# Reading a Lipase Surface: Which Side Chains Suit It?

How does a small protein hold on to a surface that is greasy in one place, acidic in another and basic in a third? The target, a GDSL-like lipase/acylhydrolase from Peptoniphilus ivorii, poses that problem. Its site combines an exposed tryptophan, small alanines, polar asparagines, and both glutamates and arginines. A binder needs nonpolar surface for the first two, hydrogen bonds for the asparagines, and the correct charge opposite each charged residue. The structures here are modelled, and the effects of mutations are judged from computed interface scores, not from experiments.

Target sequence: MANIIALGDSYVAGYGVAPSECWVSLLESKLERPIINSGANGAWITEIANNLPEIAPGEIVLALGGCNDLLGGASVETLQRAVAAIRRYVESRRARFLYIVPPVPVIVNEEPFVGISLLDSLREKAIEWDHIAQGLHLEAVLEGSDDLFFDGIHLVPEGHERIADAVYAGGRDRKFW

Starting binder, 63 residues: GVRLFPDFFKDGSLLIKVINTDTGAGLVKTYDIDDPDYQDKILSDIEDEEMRKKVAKFFEIWN

The predicted pose of the binder on its target:
Amino acid sequence: MANIIALGDSYVAGYGVAPSECWVSLLESKLERPIINSGANGAWITEIANNLPEIAPGEIVLALGGCNDLLGGASVETLQRAVAAIRRYVESRRARFLYIVPPVPVIVNEEPFVGISLLDSLREKAIEWDHIAQGLHLEAVLEGSDDLFFDGIHLVPEGHERIADAVYAGGRDRKFW
Amino acid sequence: GVRLFPDFFKDGSLLIKVINTDTGAGLVKTYDIDDPDYQDKILSDIEDEEMRKKVAKFFEIWN
């Protein structure tokens, strides 16, 4: 069986949940297949595009990132080019690619991950990105459920469960598994 | 280490920010991607070899 590789940031690394509660681990359990988890807290999708691993024919690449780029002020045009570059690379290696569009952050009054002003600015850019990005949209998957976020950005275990279910279904629709 | 933060804008400008995050040294400059020499101009503005290699790889991958 060909490898499945998860690329991304804190959502892929599982920030804020136990390792067994991360959506990548949950997906492994659903598939009864290992997934190479290459998530890193704070990773930018633009840096991921510049440091892609070797990809073998028949492999499956799942990428979830861009939130940190937006937080750092990157334009949605830059994200679009980065995701396109990743897709071109993966497909040129005769592998399959699914981009997972990060959820739109929510405004929280207690213990936000970043200051409220910055969180609001990030939310505006995330909405813009969600409107133009192509992929599996986590905003639609989470149905705007504010209670799934614990710091306005990162998800509680139920949020990860919903991601795992959606990625499993999306992969089945695309014949990845 | 050396990090590159490119940013493309609708008006055809490209912000190149390539910085050594340990020292703060680097380049932060905007270029016009409609200039046929823009990549050469960017690379000539970078003295540091590691930074230059990272930017050159970015051009190869994203173009």

The binder meets the target mainly through strand 1 and helix 2. On strand 1, Arg3 forms a salt bridge with target Glu47, Phe5 packs against target Trp44, and Asp7 and Phe8 reach target Ser75 and Thr78. On helix 2, Trp62 covers a broad patch between target Thr46 and Ala85. This design is the first incumbent; each candidate is compared with the incumbent of its moment.

## 1. Phe58 to Gln

What happens when an aromatic side chain on helix 2 becomes a polar amide? In the incumbent, binder Phe58 makes only slight contact with target Asn50.

The mutation is computed to be strongly unfavorable, and the incumbent stays. Gln58 has no reliably predicted placement. So small a lost contact does not account for so large a drop; perhaps the nonpolar ring matters more to the binder's own packing than to the target.

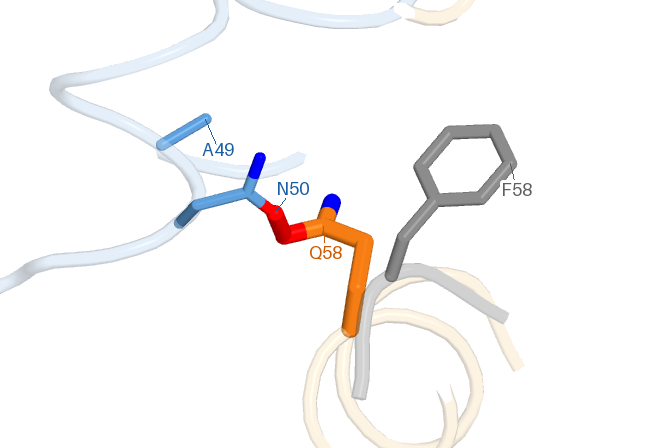
Phe58 to Gln, with the old side chain in gray, the new one in orange, and target residues Ala49 and Asn50 in blue. These views use one predicted model apiece and draw its polar contacts as dashes; the discussion ignores those that don't recur across predictions.

## 2. Trp62 to Arg

Can a long, positively charged side chain stand in for a large aromatic one? Binder Trp62, on helix 2, packs against target Thr46, Ala49, Thr78, Arg81, Ala82 and Ala85. Its side chain hydrogen-bonds to Asn50, and its backbone does so to Arg88.

By the score this candidate is far inferior, so the incumbent is kept. The model gives no trustworthy position for Arg62. A likely reason is the loss of the broad ring surface that covered the alanines.

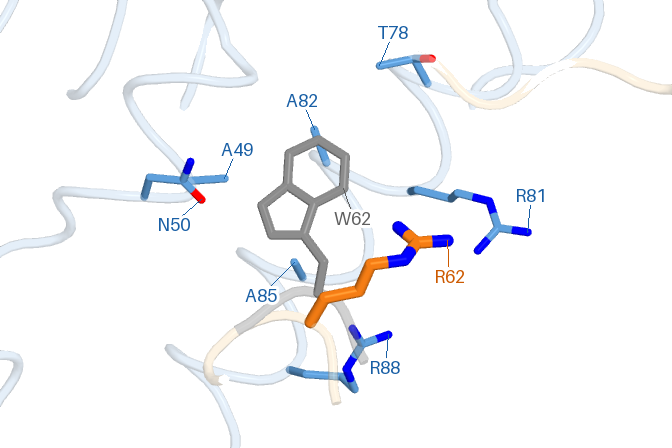
Trp62 to Arg, laid onto the earlier design's pose, with target residues Asn50, Arg81, Ala82, Ala85 and Arg88 among those drawn.

## 3. Phe5 to Tyr, with Phe58 to Tyr

Does adding a hydroxyl to two aromatic rings change the interface? Phe5, on strand 1 of the binder, packs against target Trp44. Phe58, on helix 2, just grazes target Asn50.

The pair is computed to be highly unfavorable, and the incumbent remains in place. Neither tyrosine is placed with confidence. The added polarity may suit these nonpolar positions poorly, but the candidate cannot show which mutation does the harm.

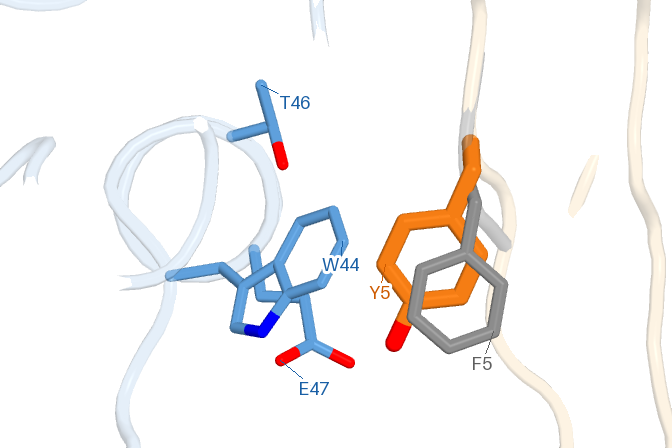
Phe5 to Tyr, laid onto the earlier design's pose, beside target residues Trp44, Thr46 and Glu47.

## 4. Lys10 to Asp, with Trp62 to Phe

What if one mutation reverses a charge while another keeps an aromatic ring but shrinks it? Binder Lys10, in a loop, lies against target Glu77. Trp62 still has the wide set of contacts described above, including its side-chain hydrogen bond to Asn50.

This candidate is inferior by the score, plainly though not drastically, and the incumbent holds. Neither new residue has a dependable modelled position. Asp10 would put like charges near each other, and Phe62 offers less surface and cannot make the tryptophan's side-chain hydrogen bond; their shares cannot be separated.

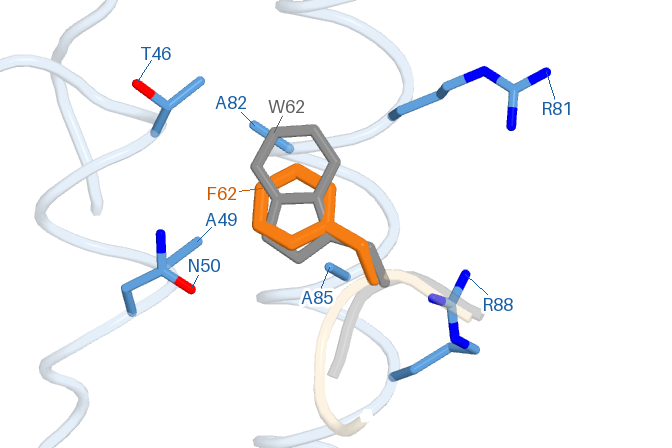
Trp62 to Phe, with target residues Thr46, Ala49, Asn50, Arg81, Ala82, Ala85 and Arg88.

## 5. Thr30 to Ile, with Ile33 to Glu

Can a residue at the edge of the interface be given more to do? Thr30, on strand 3 of the binder, has no steady target contact. Ile33, in a loop, only brushes target Arg81.

Together the mutations are computed to be favorable, and this candidate becomes the incumbent. Glu33 now forms a salt bridge with target Arg81, a natural match of opposite charges. Ile30 still lacks a steady target contact, while the unchanged Phe8 gains packing against Thr78. The salt bridge is a plausible source of the gain, though Ile30 may contribute.

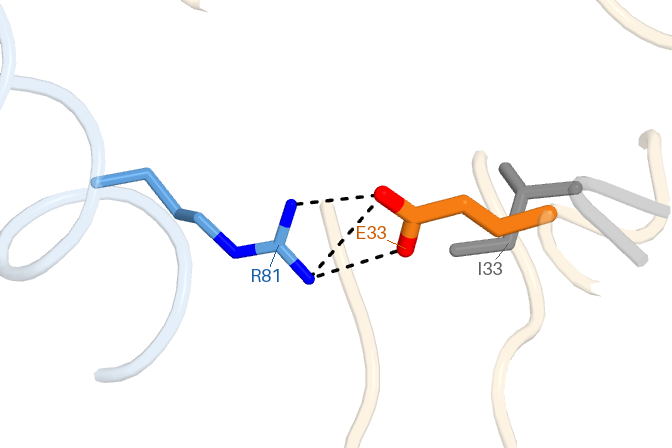
Ile33 to Glu, shown beside target residue Arg81.

## 6. Arg3 to Glu, with Lys10 to Asp

How much does the sign of the charge matter along the binder's first strand and the loop after it? Arg3 forms a salt bridge with target Glu47. In the current incumbent, Lys10 both packs against target Glu77 and forms a salt bridge with it.

Reversing both charges is far inferior by the score; the incumbent is retained. No confident placement emerges for Glu3 or Asp10. Each would bring a negative charge toward a target glutamate, so repulsion is a reasonable inference, although the two effects remain tangled.

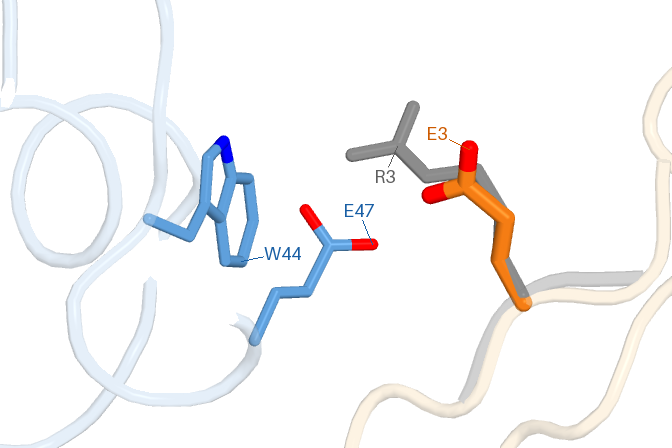
Arg3 to Glu, laid onto the earlier design's pose, near target residues Trp44 and Glu47.

## 7. Gln39 to Met, with Asn63 to Phe

What do two larger nonpolar side chains do, one away from the target and one at the chain's end? Gln39, on helix 1 of the binder, makes no steady target contact. Asn63, the last residue, touches target Arg88 lightly.

The candidate is superior by the score and takes over as incumbent. Phe63 lightly touches both Arg81 and Arg88, while Met39 stays out of steady contact. Elsewhere, the backbone of Leu4 and the side chain of Lys54 each gain a hydrogen bond to Asn50, the latter to its backbone, and Trp62 now packs on Asn50 too. Phe63's extra nonpolar surface may help, but Met39 cannot be excluded as a contributor.

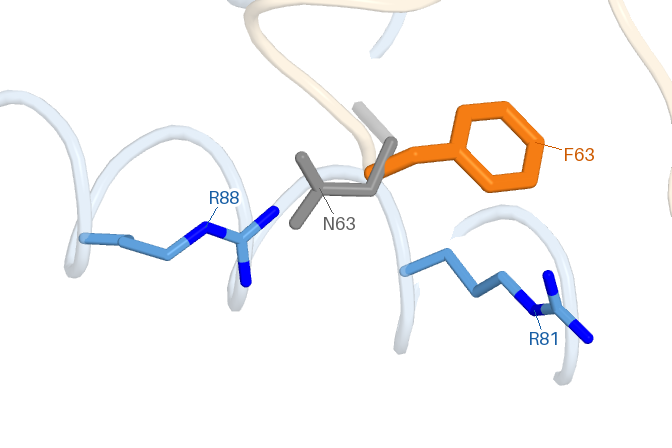
Asn63 to Phe, with target residues Arg81 and Arg88.

## 8. Ile61 to Leu

Are two aliphatic side chains of the same size interchangeable on helix 2? Binder Ile61 packs against target Tyr89, and its backbone hydrogen-bonds to Arg88.

The swap is computed to be very unfavorable, leaving the incumbent unchanged. Leu61 keeps the backbone bond but not the packing on Tyr89. Leu4's backbone bond to Asn50 and Trp62's packing on Thr78 disappear as well. Because size and polarity are matched, the different branching of the side chain is the likeliest cause.

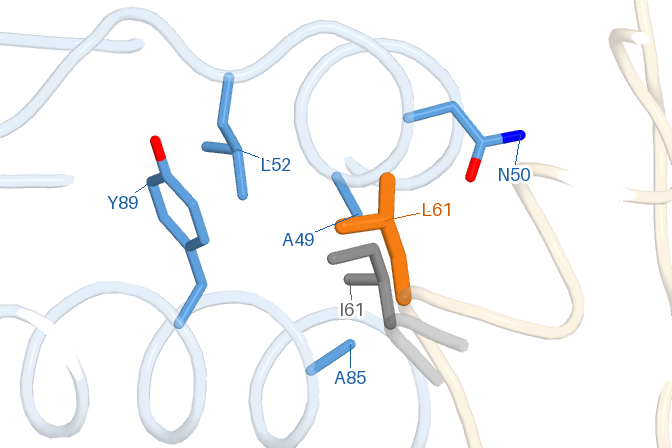
Ile61 to Leu, with target residues Ala49, Asn50, Leu52, Ala85 and Tyr89.

## 9. Trp62 to Lys, with Phe63 to Gln

What if both aromatic residues at the end of helix 2 and the tail become polar? Trp62 spans the patch from target Thr46 to Ala85, now including packing on Asn50, and keeps its hydrogen bonds to Asn50 and Arg88. Phe63 lightly touches Arg81 and Arg88.

This candidate is far inferior by the score, and the incumbent is not replaced. Neither Lys62 nor Gln63 settles into a confident modelled position. Losing aromatic surface is a sensible explanation, but the pair does not divide the blame.

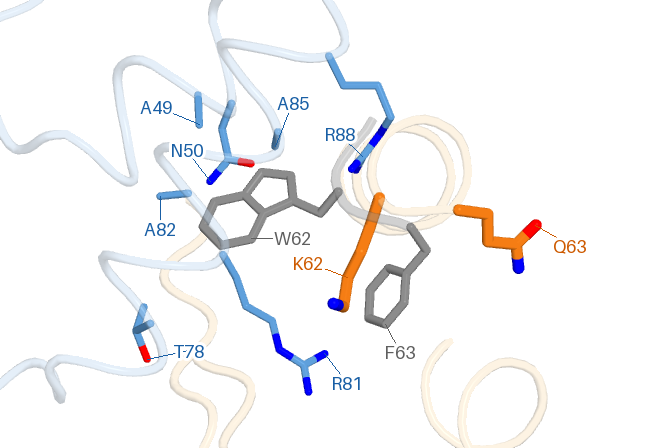
Trp62 to Lys and Phe63 to Gln, laid onto the earlier design's pose, with target residues Asn50, Arg81, Ala82, Ala85 and Arg88 among those drawn.

## 10. Asp7 to Thr

Can a small neutral side chain do the work of an acidic one? On strand 1, binder Asp7 packs on target Ala74 and hydrogen-bonds to Ser75 and Thr78, including the backbone of Ser75.

The mutation is computed to be severely unfavorable, and the incumbent survives. Thr7 makes only faint contact with Ser75 and Thr78. The likely cost is the loss of the hydrogen bonds made by the carboxylate.

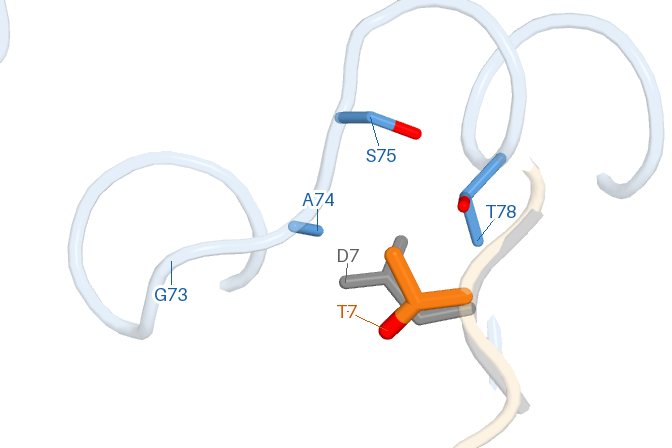
Asp7 to Thr, with target residues Gly73, Ala74, Ser75 and Thr78.

## 11. Lys54 to Glu

What follows from reversing the charge at Lys54, on helix 2? This binder side chain hydrogen-bonds to the backbone of target Asn50 and to Asn51.

By the score the result is far inferior; the incumbent carries on. Glu54 retains only slight contact with Asn50. Lys57 picks up a hydrogen bond to that residue's backbone, but Leu4's backbone bond and Trp62's packing there are lost. The missing lysine hydrogen bonds probably matter, and the gain at Lys57 does not make up for them.

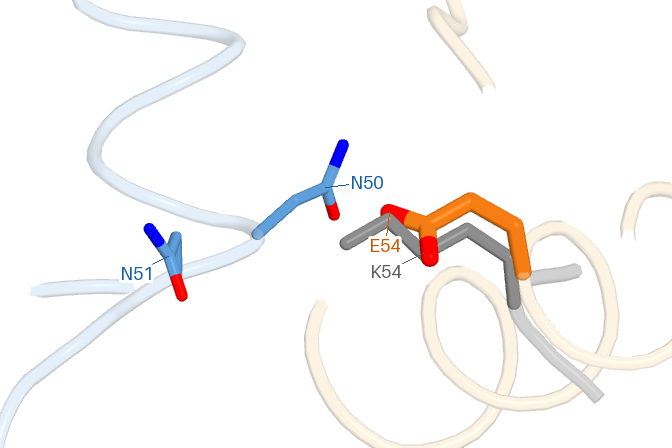
Lys54 to Glu, with target residues Asn50 and Asn51.

## 12. Phe5 to Leu, with Phe63 to Arg

Is nonpolar character enough at position 5, and can the tail carry a positive charge? Binder Phe5 packs on target Trp44 and Glu47. Phe63 lightly touches Arg81 and Arg88.

The combination is computed to be strongly unfavorable, so the incumbent stands. Leu5 still packs on both its neighbors, while Arg63 merely grazes Arg88. Several contacts around Asn50, from Leu4, Lys54 and Trp62, are lost. Arg63 places positive charge near two target arginines, a possible source of repulsion, but the loss of Phe5's ring may also count.

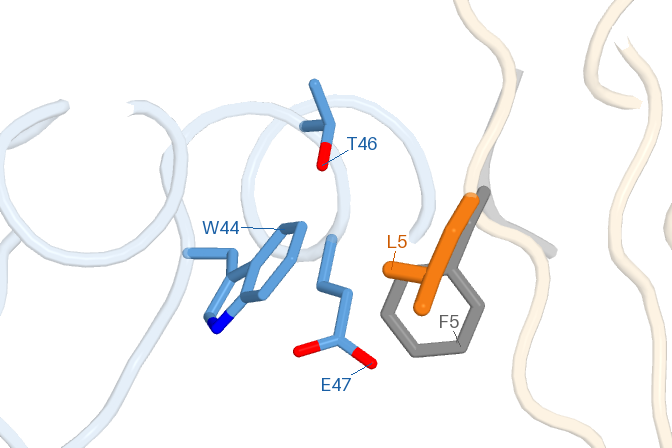
Phe5 to Leu, beside target residues Trp44, Thr46 and Glu47.

## 13. Phe63 to Glu

If target arginines lie nearby, does a negative charge suit the tail? Phe63 lightly touches Arg81 and Arg88.

The candidate is far inferior by the score, and the incumbent stays. Glu63 gains a backbone hydrogen bond to Arg88 but no side-chain salt bridge, and Leu4's backbone bond to Asn50 is lost. These contacts do not clearly explain so large a drop; the loss of nonpolar ring surface may be part of it.

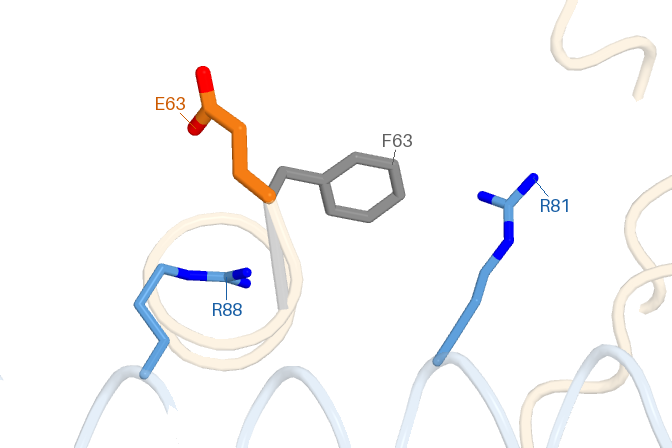
Phe63 to Glu, with target residues Arg81 and Arg88.

## 14. Val28 to Glu

Can a mutation that never reaches the target still matter? Val28 lies on strand 3 of the binder, without steady target contact.

The change is computed to be favorable, and the candidate becomes the new incumbent. Glu28 does not touch the target either, and Leu4's backbone bond to Asn50 disappears. The contacts therefore offer no explanation for the improvement.

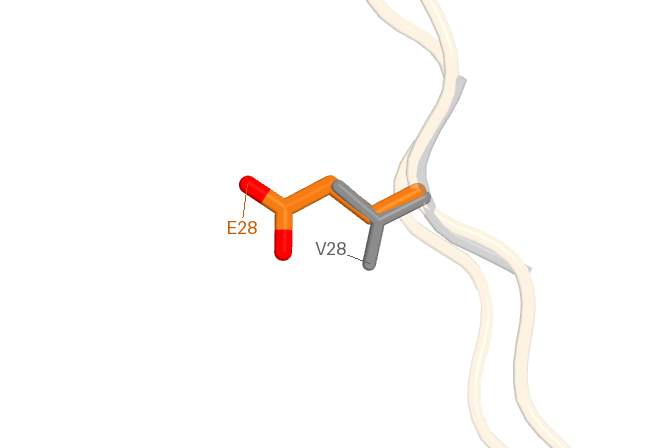
Val28 to Glu, with no target residue close enough to be drawn.

## 15. Ile19 to Tyr, with Ile61 to Leu

Does leucine at position 61 fare differently in this new setting, alongside a change on strand 2? Binder Ile19 has no steady target contact. Ile61 packs on target Tyr89 and makes its backbone bond to Arg88.

The pair is inferior by the score, by a plain margin, and the incumbent is kept. Tyr19 remains out of contact. Leu61 keeps the backbone bond but packs on Asn50 instead of Tyr89. That shift may again reflect the side chain's branching, though Tyr19 could share in the loss.

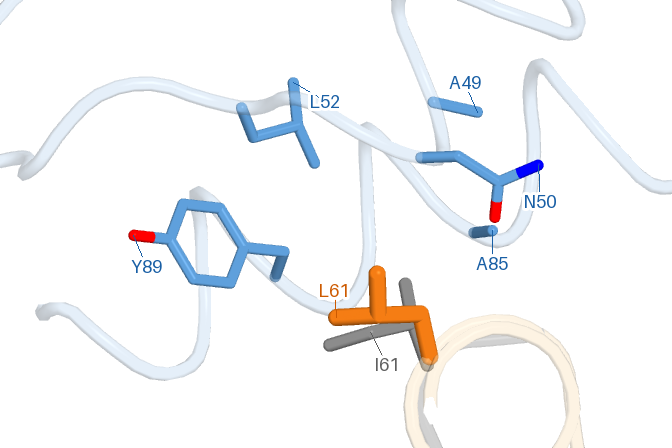
Ile61 to Leu, with target residues Ala49, Asn50, Leu52, Ala85 and Tyr89.

## 16. Arg3 to Lys, with Lys54 to Tyr

Is any positive charge sufficient at position 3, and can an aromatic ring replace the lysine at 54? Binder Arg3 holds a salt bridge with target Glu47, while Lys54 hydrogen-bonds to the backbone of Asn50 and to Asn51.

Together these mutations are computed to be unfavorable, clearly but not extremely, and the incumbent is unchanged. Lys3 has no steady target contact; Tyr54 packs on Asn50 without the former hydrogen bonds. Phe5 also stops packing on Glu47. The lost polar contacts are a likely cause, but the two positions cannot be judged separately.

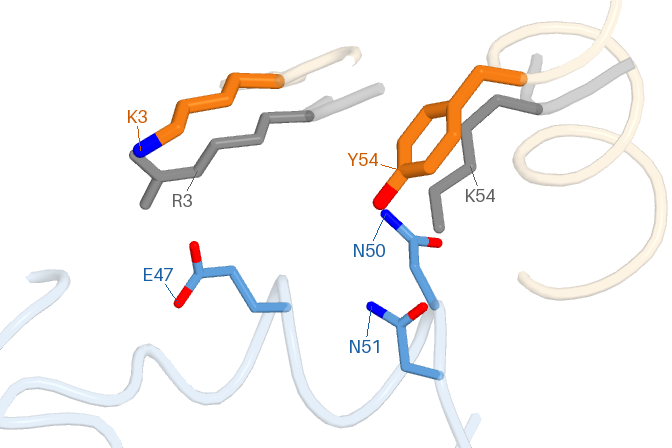
Lys54 to Tyr and Arg3 to Lys, with target residues Glu47, Asn50 and Asn51.

## The overall best

The best design is the incumbent carrying Val28 to Glu, Thr30 to Ile, Ile33 to Glu, Gln39 to Met and Asn63 to Phe. It is far superior to the starting design by the score, and its interface is predicted with confidence.

Best binder sequence: GVRLFPDFFKDGSLLIKVINTDTGAGLEKIYDEDDPDYMDKILSDIEDEEMRKKVAKFFEIWF

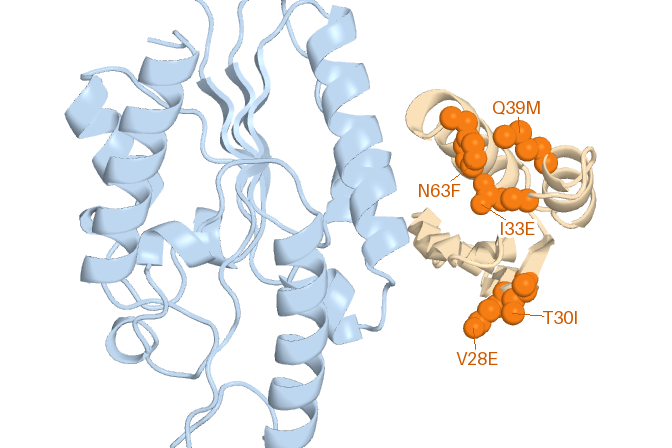
The whole final complex, with the target in pale blue, the binder in pale orange, and the side chains that differ from the start as orange spheres.

## What this target wants from a binder

The predictions favor a large aromatic anchor at Trp62, spread over the target's alanines and bonded to Asn50. Arginine failed there alone; phenylalanine and lysine failed in company. At Ile61, they favor isoleucine over the equally greasy leucine. Lys54 should keep its hydrogen bonds to the Asn50 backbone and Asn51, and Asp7 its acid group facing Ser75 and Thr78.

Charge should complement the target: arginine at position 3 opposite Glu47, and probably glutamate at 33 opposite Arg81. Negative charge near Glu47 or Glu77 looks unwise, though it was tried only in pairs. Phenylalanine seems best at position 5, again with the doubt that paired mutations leave. At position 63 it is favored over glutamate, and probably over glutamine and arginine, even though its contacts are light.

Finally, contact alone is not a complete guide. Phe58 barely meets the target yet tolerates glutamine badly, and Glu28 helps in the predictions without touching it at all.